# Designing a minibinder against TadE

A phenylalanine projects from a helix of the pilus assembly protein TadE from Novibacillus thermophilus, where a mostly hydrophobic surface turns polar. A 90-residue minibinder covers this site with helices 3 and 4. Every structure and binding outcome here is computed rather than measured.

Target sequence: MTFVMFFPIAVLVEFQSINTLQQQLDRALEMAAVEGGVTTAIENTIKSDLERQGIQNASFTSDTTRGRVEKGSVIEVGITAPRPGKNLYGAIMGLIGGDNLDNDYLYLKGTIISEYIPQ

Starting binder: SKEKAKEIIDLLKDAIKNGEKEVVEVLKENIDALEKLVDEDPEEVMILALIILEKAIRNFLMGSKDRKKRQKNFKKYQNLFIKVWLIILN

Structure prediction before any mutation:
């Protein structure tokens, strides 16, 4: 009864948040390919847009390519964000004896080939 | 009810047949257990199906590296989850 009403809502919120993070990761990868890496401007733009879409406190991981790499080199981008609705999701999963979620954070990673040509 | 639970199992079997690998691997691990339980405890099957489907779809969304596959299939899997949910509510 309570599970059937609230668990699916929490799940749909989480699915939408993961989808939003994926879209912004894809956008960050495309921007980084042009610049040869993730610049401060890219990072600020992506974080600002995530905030507008309801995802607070996102950050780029330390393994994110921030220096400029030349055309043909691999750029890595990682984004973390706190799980939206983690308290509700965690409480519901605990009540039904489901698998424990060990992570309070979503972590997404992608790669792209740099298109940056110096000059 | 038992009819609802069997309908949900059929939806999961369709997803196994035609689904993305990240979804299929989770569903395949669990489908036999659901079938064994459907006659004895169809209400439990329906609840477990929601949990299993959540895990399967999250595995896809978090694990798929193909941007086009994620964009193409996100709505499909969201709709599958909602469809199972509506069967349970009705």
């Amino acid at each position: 009864m309570t599970f059937v009403m609230f668990f699916p809502i929490a799940v749909l919120v989480e699915f939408q948040s993961i989808n939003t993070l994926q879209q912004q990761l894809d956008r960050a990868l495309e921007m980084a390919a042009v610049e040869g890496g993730v610049t401060t401007a890219i990072e600020n733009t992506i974080k600002s847009d995530l905030e507008r879409q309801g995802i607070q406190n996102a950050s780029f991981t330390s393994d994110t390519t921030r220096g400029r790499v030349e055309k043909g080199s691999v750029i890595e981008v990682g984004i973390t964000a706190p799980r939206p609705g983690k308290n509700l999701y965690g409480a519901i999963m605990g009540l039904i004896g489901g698998d424990n979620l060990d992570n309070d954070y979503l972590y997404l990673k992608g790669t792209i080939i740099s298109e940056y040509i110096p000059q | 009810s038992k009819e609802k639970a069997k309908e949900i199992i059929d939806l999961l079997k369709d997803a196994i047949k035609n689904g993305e690998k990240e979804v299929v691997e989770v569903l395949k691990e669990n489908i036999d257990a659901l079938e064994k339980l459907v006659d004895e405890d169809p209400e439990e099957v329906m609840i477990l199906a929601l949990i299993i489907l959540e895990k399967a779809i999250r595995n896809f969304l978090m694990g798929s590296k193909d941007r086009k596959k994620r964009q193409k299939n996100f709505k499909k899997y969201q709709n599958l989850f909602i469809k199972v949910w509506l069967i349970i509510l009705n």

Each variant makes substitutions in the template, the best binder so far, and is compared with it.

## Variant 1

Problem: Binder Ile51 contacts target Phe3, Phe7 and Ile96; binder Ile57 and Phe74 meet target Phe15; binder Phe81 covers target Pro8, Val11 and Leu12. Is combining p.Ile51Tyr, p.Ile57Met, p.Phe74Thr and p.Phe81Leu worth pursuing?

Solution: No, it is predicted to bind worse. Position 51 only grazes target Phe7, while 74 and 81 lose target Phe15 and Pro8, respectively. Thinner hydrophobic coverage is the likely cause.

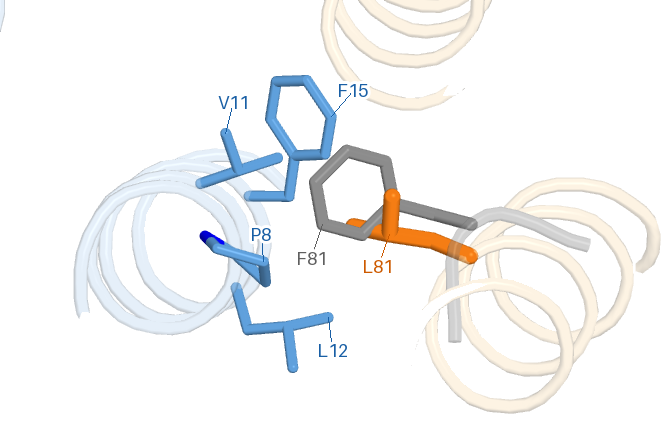
Substitution p.Phe81Leu (old side chain gray, new orange) with target Pro8, Val11, Leu12 and Phe15 (blue). In every panel, a dashed line is a polar contact in that particular model; some don't hold up in repeat predictions, and the text doesn't count them.

## Variant 2

Problem: Binder Glu54 touches target Phe7, Val11 and Phe15 and hydrogen-bonds to target Tyr89. Does p.Glu54Arg, with p.Ile57Thr, p.Phe74Leu and p.Phe81Ala on the hydrophobic face, enhance binding?

Solution: No, predicted binding falls sharply. Arginine forms salt bridges with target Glu14 and Asp102 but nears target Arg83, and alanine holds no lasting contact. Repulsion and lost packing may both contribute.

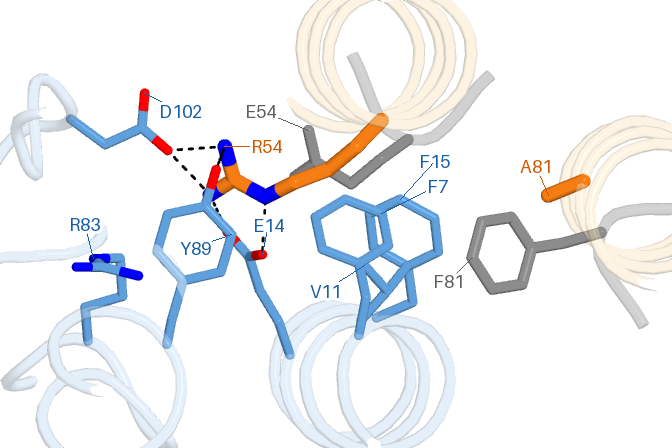
Substitutions p.Glu54Arg and p.Phe81Ala with target Val11, Glu14, Arg83 and Asp102.

## Variant 3

Problem: In helix 3, p.Glu54Ala alone removes the carboxylate bonded to target Tyr89. True or false: this variant would outperform the template.

Solution: True, it is predicted to bind better and becomes the template. Alanine touches only target Val11. Fitting a long, charged side chain among hydrophobic residues may have cost more than its hydrogen bond repaid.

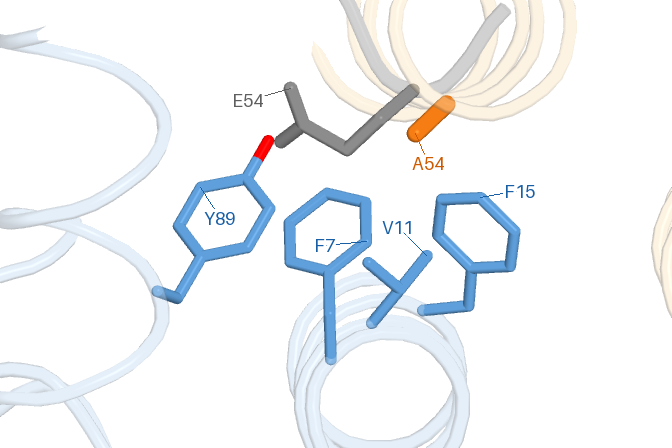
Substitution p.Glu54Ala with target Phe7, Val11, Phe15 and Tyr89.

## Variant 4

Problem: Binder Ile47, in helix 3, rests against target Phe3. Does p.Ile47Val improve binding, or is it a liability?

Solution: Neither; it is predicted to be neutral, so the template stays. Valine still reaches target Phe3, suggesting that the extra carbon is dispensable.

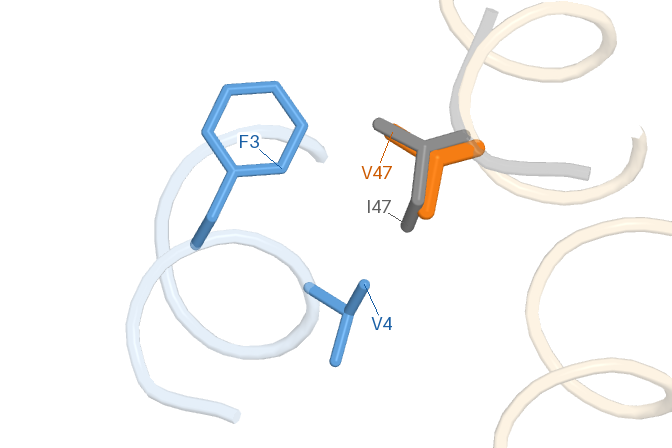
Substitution p.Ile47Val with target Phe3 and Val4.

## Variant 5

Problem: Binder Ala54 touches only target Val11. If the binder carried p.Ala54Leu, would binding get stronger?

Solution: No, computed binding weakens greatly. Leucine adds contacts with target Phe7, Phe15 and Tyr89, but probably crowds these rings. More contact need not mean a better fit.

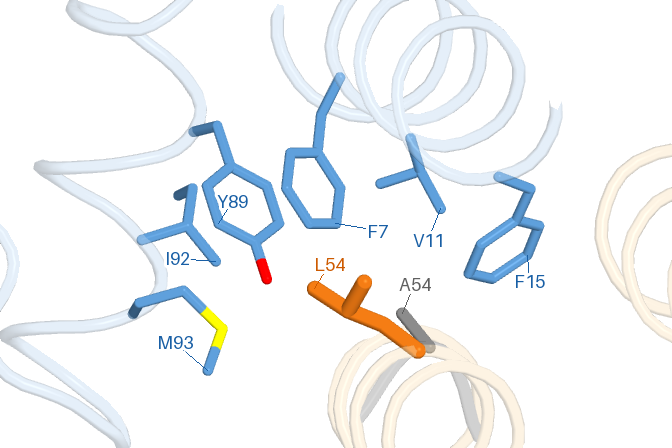
Substitution p.Ala54Leu with target Phe7, Val11, Phe15 and Tyr89.

## Variant 6

Problem: Binder Leu61, in helix 3, lies against target Phe15 and Ile18. How would binding shift with p.Leu61His?

Solution: It is predicted to weaken. Histidine keeps the same partners, so its polar ring presumably suits this hydrophobic patch less well.

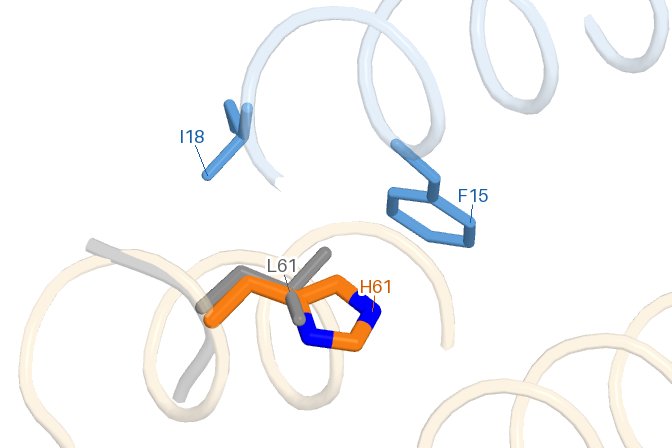
Substitution p.Leu61His with target Phe15 and Ile18.

## Variant 7

Problem: Binder Ala54, Ile57 and Leu89 touch target Val11, Phe15 and Val4, respectively; binder Lys65 grazes target Lys109. Is combining p.Ala54Leu, p.Ile57Lys, p.Lys65Arg and p.Leu89Val worth pursuing?

Solution: No, predicted binding is far worse. The binder cannot be placed reliably, so its new contacts are unknown. Leucine at 54 is already unfavorable alone, and a charge beside target Phe15 may add to the harm.

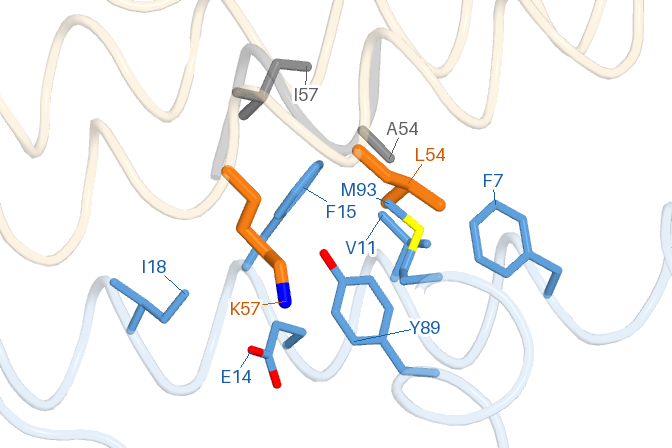
Substitutions p.Ala54Leu and p.Ile57Lys, overlaid on the earlier pose, with target Val11, Phe15 and Ile18.

## Variant 8

Problem: Binder Arg70, in helix 4, touches target Gln22 and forms a salt bridge with target Asp26. Does p.Arg70Val enhance binding?

Solution: No, modelled binding is essentially unaltered, and the template stays. Valine only brushes target Asn19 and Gln22. Binder Arg67 moves its salt bridge from target Glu30 to Asp26, perhaps compensating.

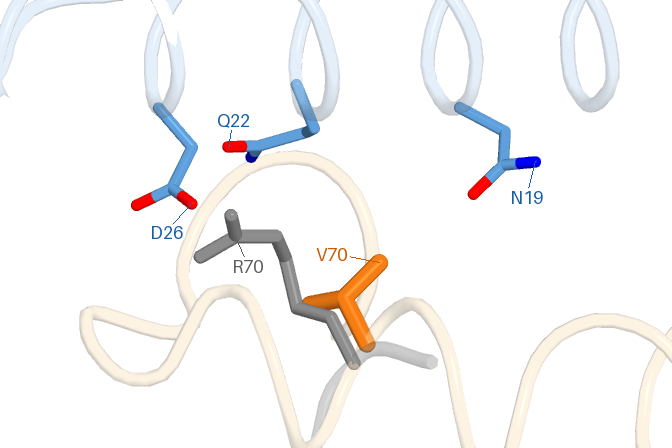
Substitution p.Arg70Val with target Asn19, Gln22 and Asp26.

## Variant 9

Problem: Binder Asn59 has no stable partner, while binder Arg67 pairs with target Glu30. Binder Gln78 grazes target Leu12 and Gln16, and binder Phe81 covers the hydrophobic stretch. True or false: p.Asn59Lys, p.Arg67Ser, p.Gln78Asn and p.Phe81Tyr together would outperform the template.

Solution: True, predicted binding improves, and all four enter the template. Serine hydrogen-bonds to target Asp26, tyrosine preserves the ring's contacts, and the other two touch little or nothing. Binder Gln71 gains hydrogen bonds to target Asn19 and Gln23. This polar network may explain the gain, though no substitution is isolated.

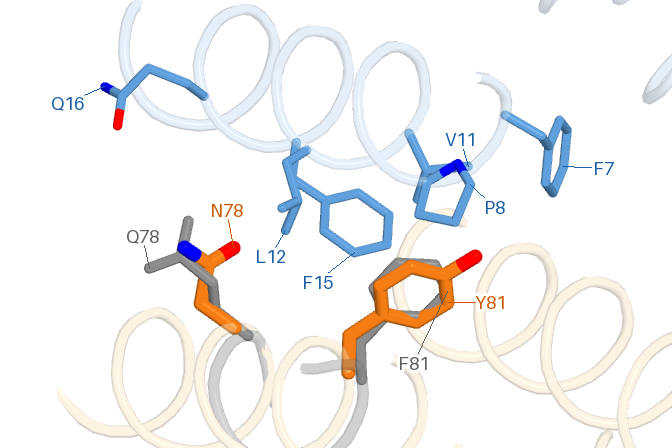
Substitutions p.Phe81Tyr and p.Gln78Asn with target Pro8, Val11, Leu12 and Phe15.

## Variant 10

Problem: Binder Trp85 hydrogen-bonds to the target Val4 backbone and covers target Pro8, Ile9 and Leu12; binder Ser64, Lys65 and Asn78 touch little or nothing. Does combining p.Ser64Gln, p.Lys65Gln, p.Asn78Met and p.Trp85Ile improve binding, or is it a liability?

Solution: It is a large predicted liability. Binder Gln65 bonds to the target backbone at Tyr107 and Lys109, and methionine reaches target Pro8 and Val11. Isoleucine meets target Met5 and Pro8 but lacks the indole's breadth and hydrogen-bond donor, plausibly the main loss.

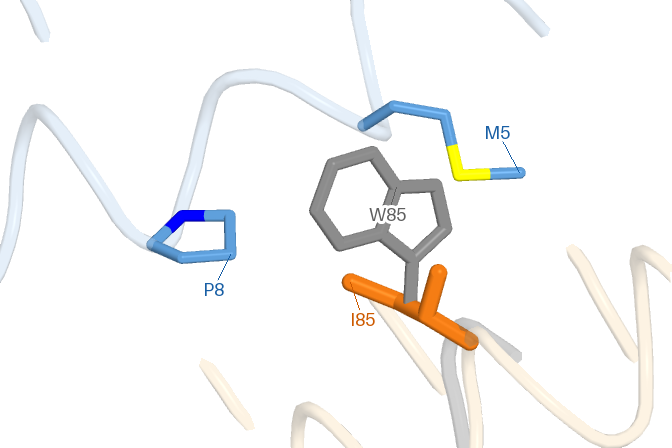
Substitution p.Trp85Ile with target Met5 and Pro8, the old binder overlaid on the new pose.

## Variant 11

Problem: Binder Ala54 touches target Val11; binder Asn78 skims target Leu12, which binder Trp85 covers. With p.Ala54Val, p.Asn78Met and p.Trp85Val, would binding get stronger?

Solution: No, it is expected to weaken greatly. The pose moves: binder Val54 meets target Phe7 and Tyr89, methionine meets target Pro8, and binder Val85 reaches only target Met5. Both the missing indole and branching at 54 are suspects.

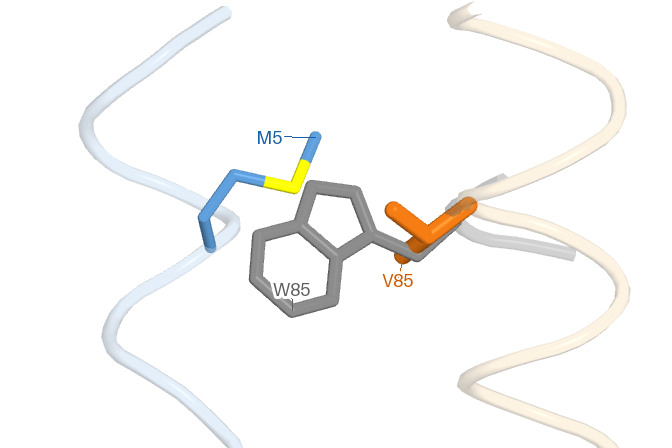
Substitution p.Trp85Val with target Met5, the old binder overlaid on the new pose.

## Variant 12

Problem: Binder Ile47 touches target Phe3, while binder Ile57 and Phe74 share target Phe15. How would binding shift with p.Ile47Val, p.Ile57Leu and p.Phe74Arg?

Solution: It is predicted to weaken sharply. Valine and leucine keep their partners; arginine hydrogen-bonds to target Asn19 but leaves target Phe15. Lost aromatic packing is a likely cause.

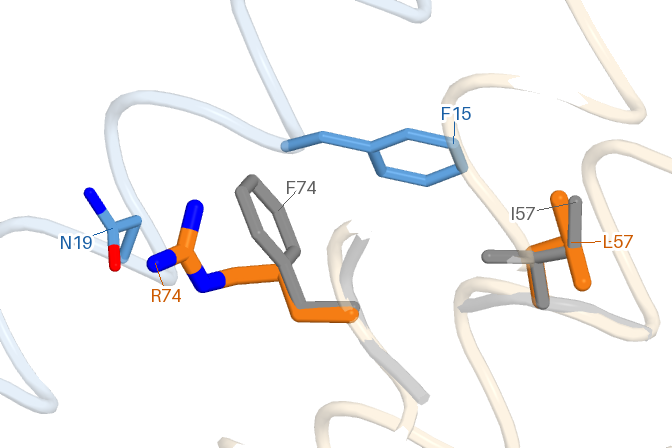
Substitutions p.Phe74Arg and p.Ile57Leu with target Phe15 and Asn19, the old binder overlaid on the new pose.

## Variant 13

Problem: Binder Ala54 and Tyr81 share target Val11, while Lys65 in the binder's loop lacks a steady partner. Is combining p.Ala54Asp, p.Lys65Phe and p.Tyr81Phe worth pursuing?

Solution: Yes, it is predicted to bind better and becomes the template. Aspartate touches target Phe7 and Val11 and hydrogen-bonds to target Tyr89. Binder Phe65 leans on target Lys109, and position 81 keeps its contacts. Regaining the hydrogen bond with less bulk than glutamate may help, but the credit cannot be divided.

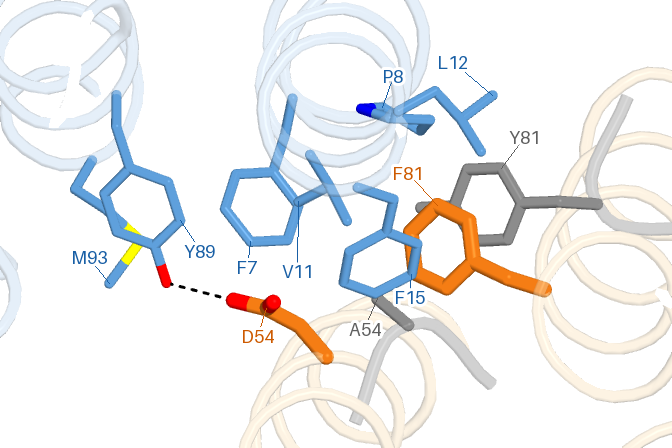
Substitutions p.Tyr81Phe and p.Ala54Asp with target Phe7, Val11, Leu12 and Tyr89.

## Variant 14

Problem: Binder Leu61 touches target Ile18, and binder Ser67 hydrogen-bonds to target Gln22 and Asp26; binder Glu43 and Ser64 touch little or nothing. Does combining p.Glu43Ile, p.Leu61Phe, p.Ser64Asp and p.Ser67His enhance binding?

Solution: No, computed binding drops steeply. Binder Phe61 adds target Phe15, while positions 43 and 64 remain unengaged. Histidine keeps target Asp26 but loses Gln22, and binder Phe65 leaves target Lys109. Larger side chains may disturb the fit around the loop.

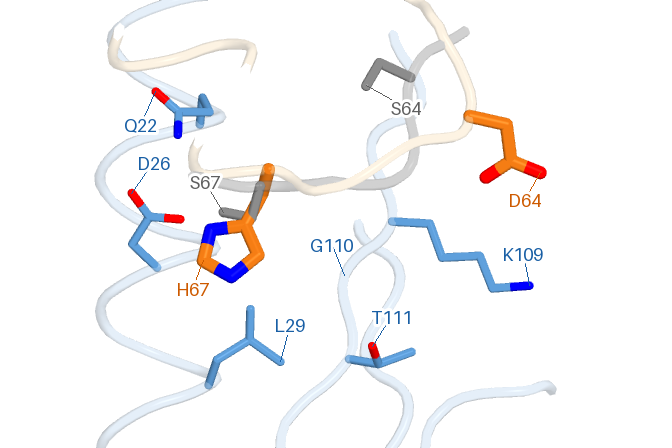
Substitutions p.Ser67His and p.Ser64Asp with target Gln22, Asp26, Leu29 and Lys109.

## Variant 15

Problem: Binder Asp54 and Ser67 bond to target Tyr89 and Gln22, respectively; binder Ser64 and Phe65 adjoin target Lys109. True or false: p.Asp54Ile, p.Ser64Gln, p.Phe65Asp and p.Ser67Thr together would outperform the template.

Solution: False, it is predicted to underperform badly. Isoleucine gains target Phe15 and threonine holds target Asp26, but the bonds to target Tyr89 and Gln22 go, and the loop makes only glancing contact. These losses probably add up.

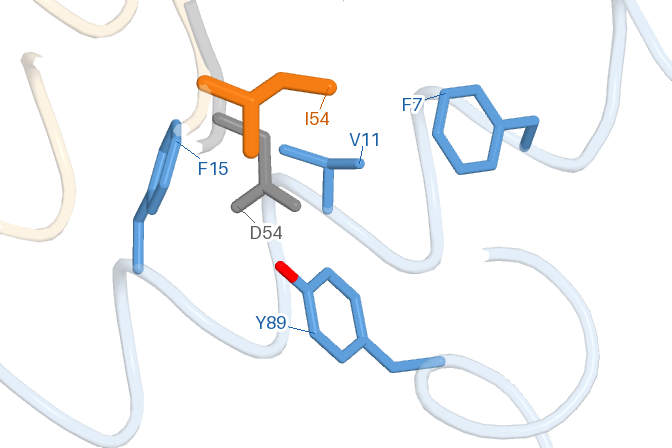
Substitution p.Asp54Ile with target Phe7, Val11, Phe15 and Tyr89.

## Variant 16

Problem: Binder Asp54, Phe65 and Phe81 engage target Tyr89, Lys109 and the hydrophobic stretch, respectively. Does combining p.Asp54Gln, p.Phe65Arg and p.Phe81Tyr improve binding, or is it a liability?

Solution: It is a predicted liability. Tyrosine keeps the ring's contacts, but glutamine touches target Tyr89 without hydrogen-bonding. Arginine pairs with target Asp26 while binder Ser67 loses its bond there, possibly a poor exchange.

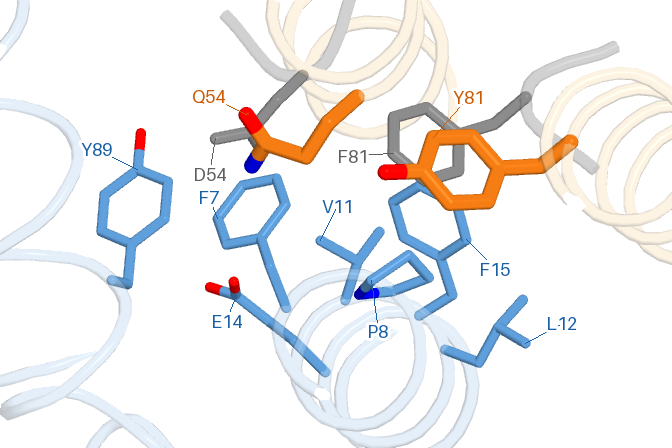
Substitutions p.Phe81Tyr and p.Asp54Gln with target Val11, Leu12, Phe15 and Tyr89.

## Variant 17

Problem: Binder Asp54, Arg58 and Ser67 pair with target Tyr89, Glu14 and Asp26, respectively; binder Asn78 grazes target Phe15. With p.Asp54Arg, p.Arg58Ile, p.Ser67Arg and p.Asn78Val, would binding get stronger?

Solution: No, modelled binding is much weaker. Isoleucine and valine contact target Phe15, and both new arginines form salt bridges. However, binder Arg54 again approaches target Arg83, so crowding and repulsion may outweigh these gains.

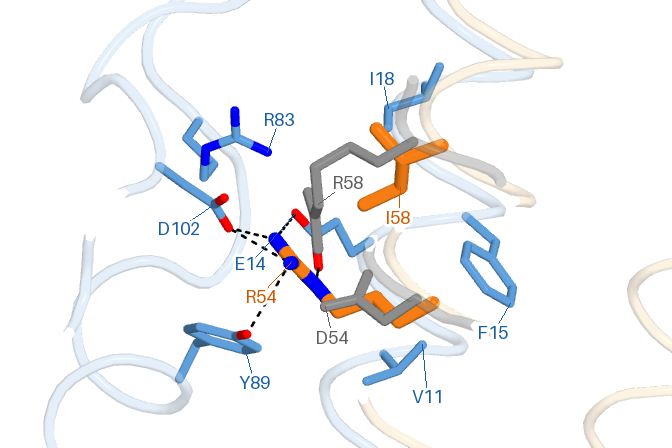
Substitutions p.Asp54Arg and p.Arg58Ile with target Glu14, Phe15, Arg83 and Asp102.

## What TadE wants from a binder

Variant 13 is the best design, with predicted binding far better than the start. It carries p.Glu54Asp, p.Asn59Lys, p.Lys65Phe, p.Arg67Ser and p.Gln78Asn.

Final binder: SKEKAKEIIDLLKDAIKNGEKEVVEVLKENIDALEKLVDEDPEEVMILALIILDKAIRKFLMGSFDSKKRQKNFKKYNNLFIKVWLIILN

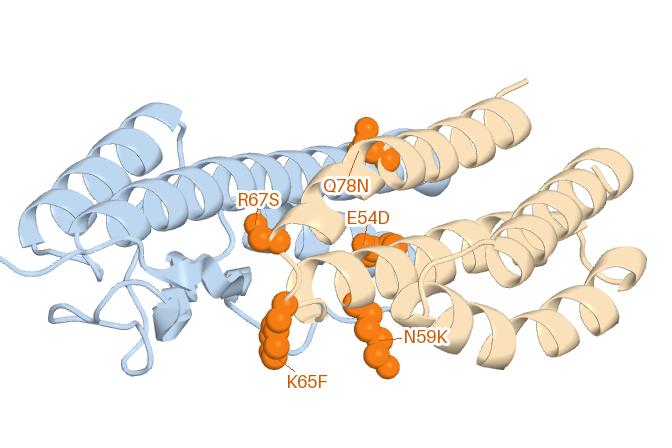
The final complex, with the target pale blue, the binder pale orange and changed side chains as orange spheres.

The predictions favor aromatic side chains along binder helix 4: phenylalanine at 74 against target Phe15, phenylalanine or tyrosine at 81 over target Val11 and Leu12, and tryptophan at 85 bonded to the target Val4 backbone. That evidence comes from combined substitutions. On helix 3, they favor aliphatic residues at 47, 51, 57 and 61, with a small one at 54: alanine, or aspartate reaching target Tyr89.

At the polar end, the favored design has serine at 67 bonding to target Gln22 and Asp26, and phenylalanine at 65 against target Lys109, although neither is tested alone. The predictions argue against long or bulky hydrophobic residues at 54, histidine at 61, and giving up aromatic packing for extra polar contacts.